Student: The target is a HAMP domain-containing protein from Simiduia.

Target sequence: MTHICISDAIEILEELVACLDDAYWEAGTIEDKDRFYNLIYAINRELSELSKLSVQDHNLAYERISLEFTQAKDRLNALKNSVDTQVLRSRTAQHLADCLVSMQQMLG

Starting minibinder: RRRIRRILRLYFNELFYYLFRAERLIERGEGSDELRGYADEISEALSRLYDFFRSNYIDDRRYERRFRRFERQGAYFRRVIQ

Tutor: All the structures and changes in binding discussed here come from computer prediction, not from laboratory measurement.

Student: What does R6K do in the binder's first helix?

Tutor: Predicted binding is about the same, so the starting design remains the baseline. Lysine rests against the target's S51 as arginine does, suggesting that either long, positive side chain serves. The binder's R9 loses its hydrogen bond to S51 at no evident cost.

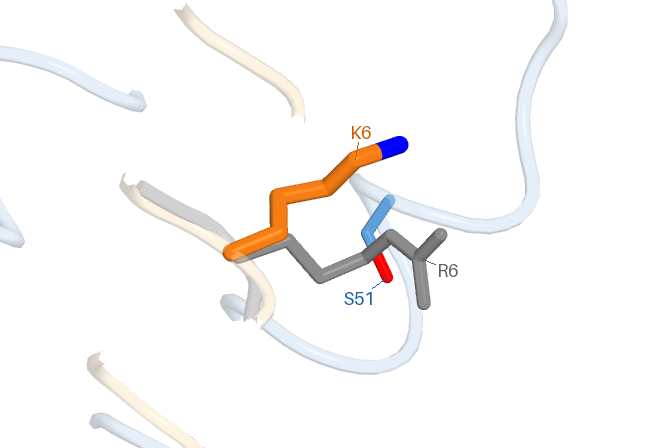
R6K beside the target's S51, with the old side chain gray, the new one orange and target residues blue. These views use one predicted model apiece and draw its polar contacts as dashes; the text follows the consensus of the predictions, so the two can differ.

Student: What about E23S, further along that helix?

Tutor: It brings neither a predicted gain nor a loss, and we keep glutamate. The shorter serine only grazes the target's Y24, to which glutamate makes a hydrogen bond, so that bond seems dispensable.

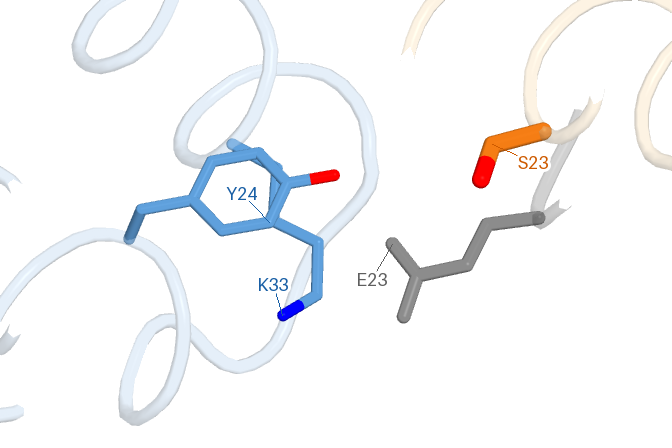
E23S with the target's Y24 and K33.

Student: And F20Y, also in the first helix?

Tutor: That variant is a better predicted binder and becomes the baseline. Phenylalanine lies against the target's Y37. Tyrosine keeps that contact, adds packing with the target's Y24 and D34, and hydrogen bonds to D34. Nearby, the binder's F16 reaches the target's W25, and its E23 forms a salt bridge with the target's K33. A ring with a hydroxyl plausibly suits this patch, where aromatic residues adjoin an acidic one.

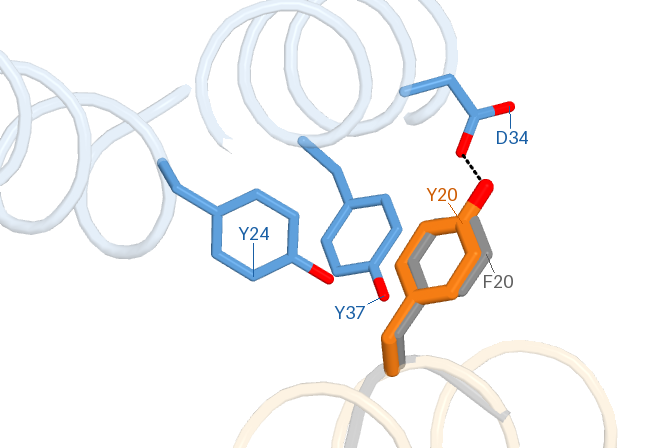
F20Y with the target's Y24, D34 and Y37.

Student: What happens with R3L in the first helix and R69G in the third?

Tutor: The pair is predicted to destabilize the complex greatly, and we discard it. The binder's R3 has no lasting contact with the target, whereas R69 forms salt bridges with the target's D22 and E26 and lies against its W25. The variant cannot be placed reliably, so its contacts are unknown. Glycine removes that side chain and tends to weaken helices, making R69G the likelier cause, though the changes are not separated.

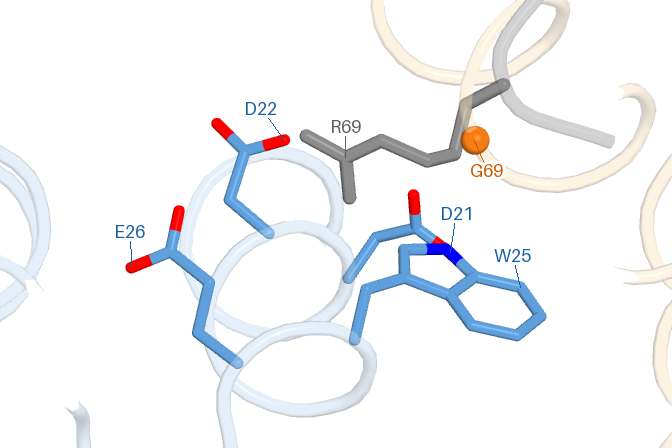
R69G with the target's D21, D22, W25 and E26.

Student: How does F70Y fare in the third helix?

Tutor: It is predicted to bind more tightly, and the baseline now carries both Y20 and Y70. Either ring packs against the target's D21 and W25, but tyrosine also hydrogen bonds to D21. The gain probably comes from giving that carboxylate a partner while preserving the packing.

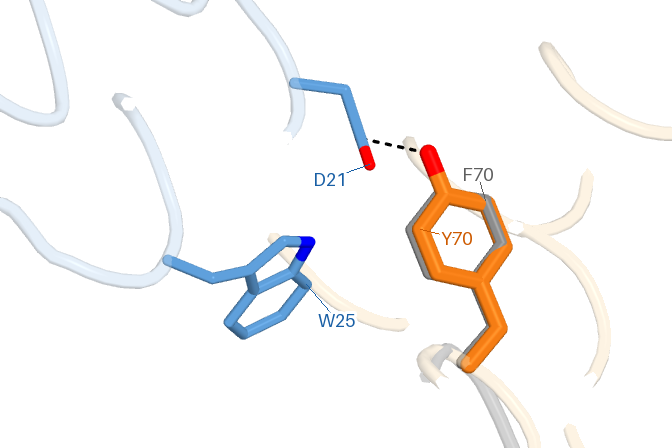
F70Y with the target's D21 and W25.

Student: What about F16M in the first helix?

Tutor: Predicted binding holds level, and F16 stays. Phenylalanine sits among the target's Y24, W25, Y37 and I40. Methionine loses I40 but still meets the aromatic residues, so a flexible hydrophobic chain appears adequate.

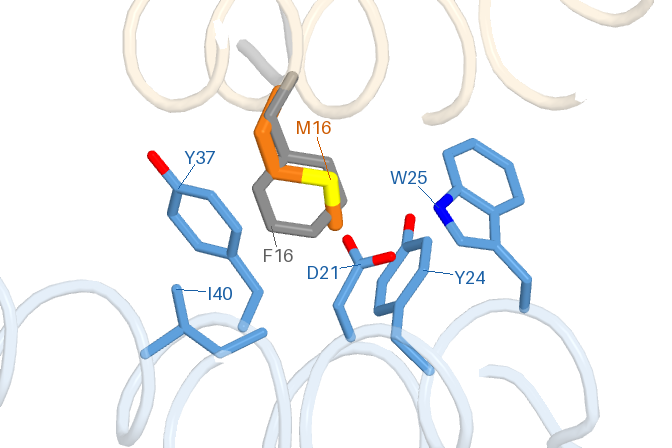
F16M with the target's D21, Y24, W25, Y37 and I40.

Student: Suppose we combine Y20M with R65N in the third helix?

Tutor: The variant is an equally good predicted binder, leaving the baseline as it is. Methionine keeps tyrosine's packing on the target's Y24 and Y37 but gives up the hydrogen bond to D34. The binder's R65 only brushes the target's D22, and asparagine finds no steady partner. Small shifts elsewhere, such as the binder's F16 meeting the target's D21, may compensate. Either way, the bond to D34 does not look essential.

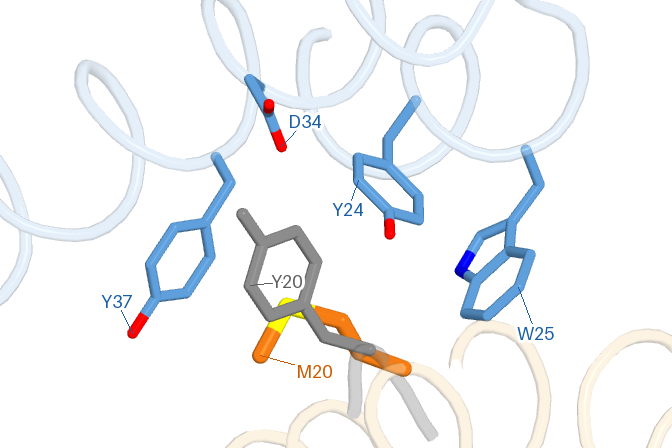
Y20M with the target's Y24, W25, D34 and Y37.

Student: And Y20G with R24E, a helical turn away?

Tutor: That is a large predicted loss, so neither is kept. In the baseline, the binder's R24 hydrogen bonds to the target's Y24, packs against I30 and forms a salt bridge with D34. The variant binds in a different modelled orientation, where E24 has no stable contact and G20 merely skims the target's S51. Removing the ring and bringing a negative charge toward D34 could both contribute.

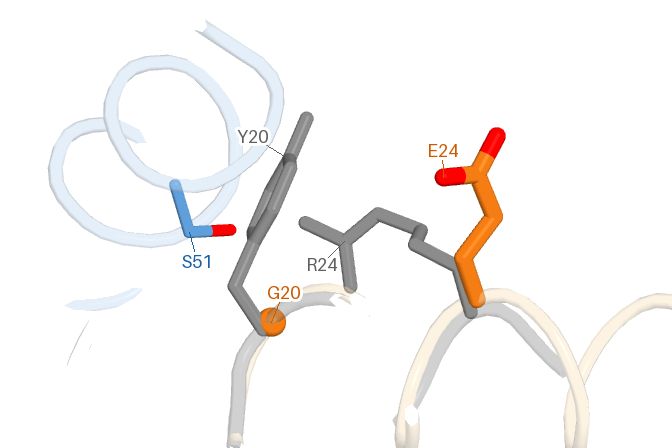
Y20G and R24E with the target's S51, the old binder superimposed on the new pose.

Student: What does R2I do at the start of the first helix?

Tutor: It leaves predicted binding essentially unchanged and is not adopted. Arginine hardly reaches the target's H58, and isoleucine only grazes V55 and H58, so one marginal contact seems to replace another.

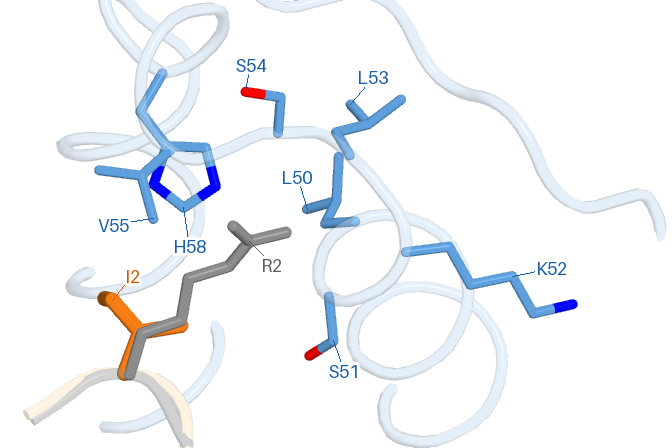
R2I near the target's S51, V55 and H58.

Student: How about R9F in the first helix with Y63M in the third?

Tutor: This variant is a poorer predicted binder, and the baseline stands. The binder's R9 makes a salt bridge with the target's E14, packs against L47 and hydrogen bonds to S51. Phenylalanine packs against E14, V17 and L47 but can make neither polar interaction. Position 63 has no consistent target contact with either residue. I suspect the lost polar interactions, although an indirect effect of Y63M is possible.

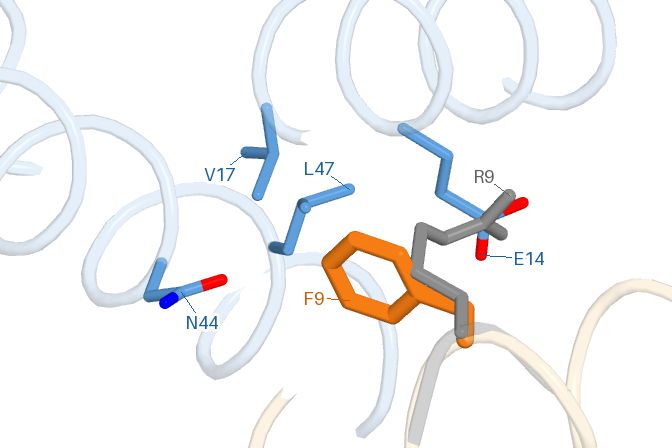
R9F with the target's E14, V17, N44 and L47, the old binder superimposed on the new pose.

Student: What if we make E23D?

Tutor: The predicted stability of the complex barely moves, so E23 remains. Aspartate preserves the hydrogen bond to the target's Y24 and the salt bridge with K33, though it loses the packing on K33. The shorter acid apparently reaches far enough.

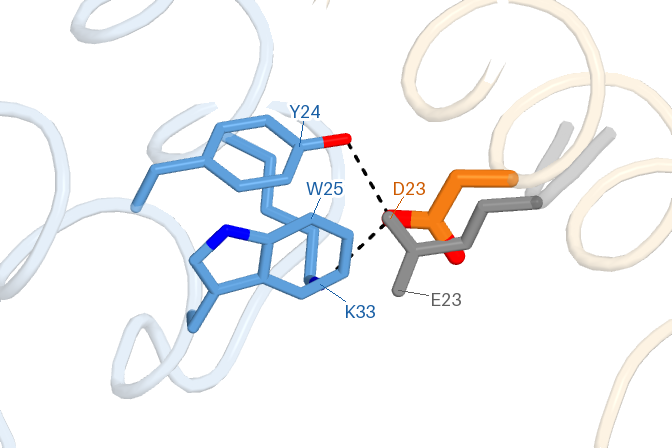
E23D with the target's Y24, W25 and K33.

Student: And R5K with Y20N, both in the first helix?

Tutor: Predicted binding is on a par with the baseline, which we keep. The binder's R5 pairs with the target's E11 and E14, while lysine holds only E14, which the binder's R62 now also reaches. Asparagine at 20 still packs against the target's Y24 and Y37, and hydrogen bonds to Y24 instead of D34. Position 20 thus seems able to manage without a ring when that packing survives.

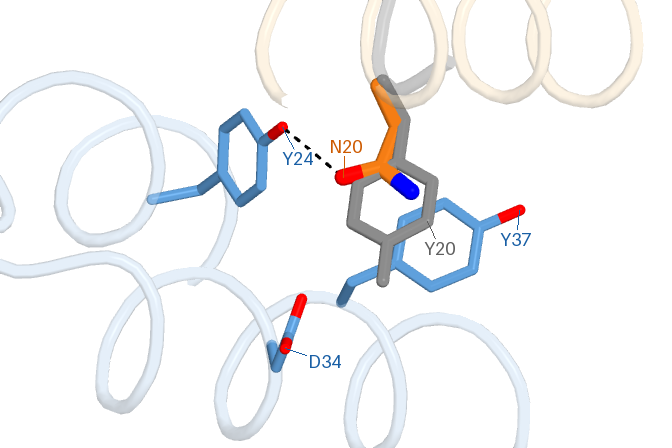
Y20N with the target's Y24, D34 and Y37.

Student: What does R69Y do on its own?

Tutor: It is predicted to bind far more weakly and is dropped. No dependable arrangement of the complex emerges, so I can only reason from what is removed. Tyrosine could in principle pack on the target's W25, but it cannot replace arginine's salt bridges with D22 and E26. Together with the R69G variant, this suggests a need for a long, positive side chain here.

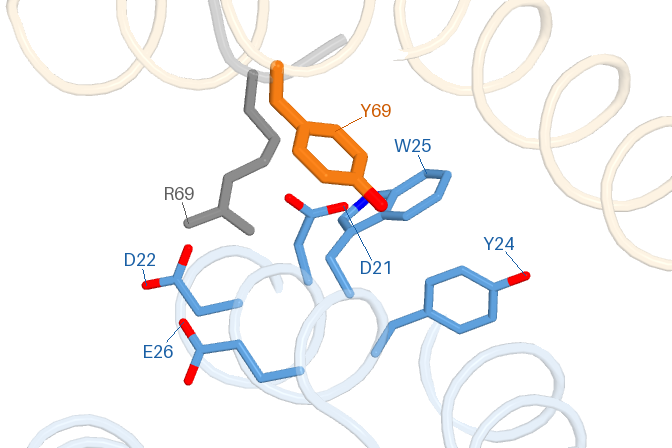
R69Y with the target's D21, D22, Y24, W25 and E26, the variant superimposed on the earlier design's pose.

Student: How does F16Y fare with R66V in the third helix?

Tutor: The predicted loss is severe, and we keep neither change. The binder's F16 sits in the target's aromatic patch and its R66 lies against the target's D21, but the variant's placement is too uncertain to read contacts from. A hydroxyl might be poorly accommodated at 16, or the short, branched valine might suit the helix and the acidic surface badly. We cannot tell which matters.

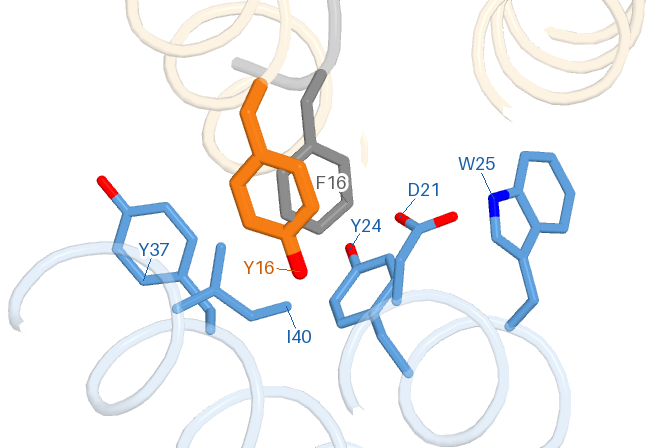
F16Y with the target's D21, Y24, W25, Y37 and I40.

Student: What about R2N?

Tutor: It makes no real difference to predicted binding, and the baseline holds. Arginine's faint touch on the target's H58 disappears with asparagine, which suggests it contributes little.

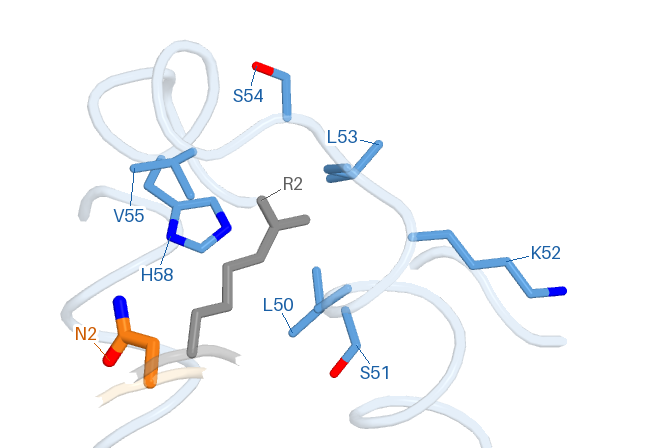
R2N near the target's S51, V55 and H58.

Student: And R62L with Y63M, side by side in the third helix?

Tutor: The variant is a comparable predicted binder and is not carried forward. Leucine gives up the salt bridge with the target's E15, position 63 stays out of steady contact, and the binder's R5 loses its pairing with the target's E11. Those salt bridges seem expendable. Since Y63M is tolerated here, R9F looks more likely to explain the earlier loss.

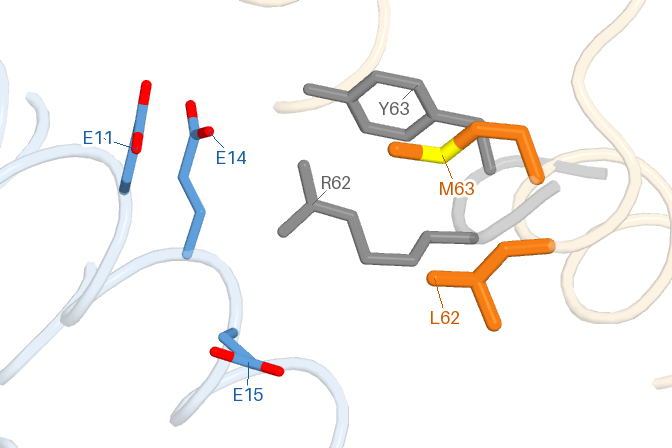
R62L and Y63M with the target's E11, E14 and E15.

Student: What happens with F16I?

Tutor: Predicted binding is much the same, so phenylalanine stays. Isoleucine retains the target's Y37 and I40, loses Y24 and W25, and picks up D21. The binder's E23 now packs against Y24 and W25, perhaps compensating. As with methionine, a hydrophobic side chain appears sufficient.

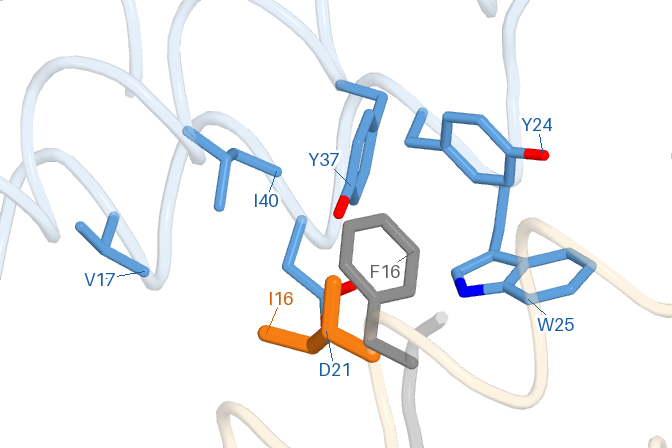
F16I with the target's V17, D21, Y24, W25, Y37 and I40.

Student: How about R2F with N13T, both in the first helix?

Tutor: Together they are predicted to stabilize the complex, and this variant becomes the baseline. Phenylalanine packs against the target's S51 and H58, where arginine scarcely makes contact. Threonine keeps asparagine's hydrogen bond to the target's N44. A broad ring may fit this spot in a way isoleucine and asparagine do not, but neither change appears alone, so the gain belongs to the pair.

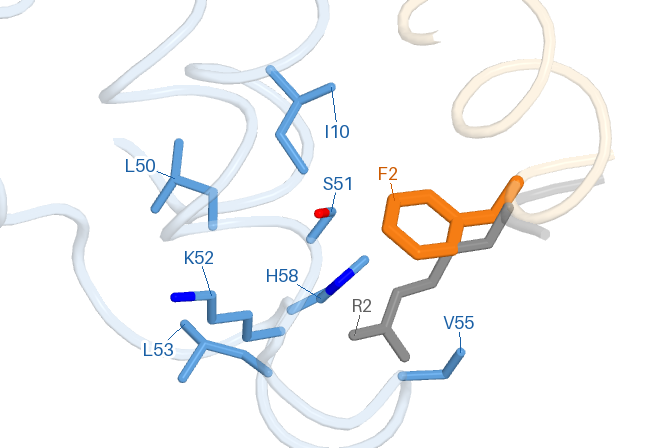
R2F near the target's I10, S51, V55 and H58.

Student: Which design comes out best, and what does this target want?

Tutor: The best carries R2F, N13T, F20Y and F70Y. It is a far better predicted binder than the starting design, with a confidently modelled interface.

Final sequence: RFRIRRILRLYFTELFYYLYRAERLIERGEGSDELRGYADEISEALSRLYDFFRSNYIDDRRYERRFRRYERQGAYFRRVIQ

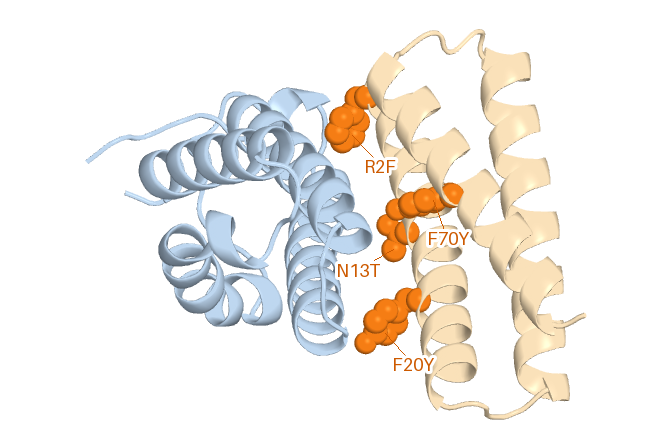
The final complex, with the target pale blue, the binder pale orange and the side chains that differ from the start as orange spheres.

Tutor: The predictions favor a binder that covers the target's aromatic patch of Y24, W25 and Y37 and offers partners to the acids around it. Binder position 16 suits a hydrophobic residue such as phenylalanine, methionine or isoleucine. At 20 and 70, tyrosine beats phenylalanine, packing while hydrogen bonding to the target's D34 and D21, although 20 also accepts methionine or asparagine in the combinations tried.

Arginine is favored at binder position 69, by the target's D22 and W25, and probably at 9, facing E14, and 24, facing D34. Phenylalanine at 2, against the target's H58, is favored together with threonine at 13, bonded to N44. Binder positions 5, 6, 23, 62 and 65 look more forgiving.

The predictions argue against replacing R69, stripping position 20 to glycine while reversing the charge at 24, and combining F16Y with R66V. Trading R9's polar interactions for hydrophobic packing is probably also best avoided.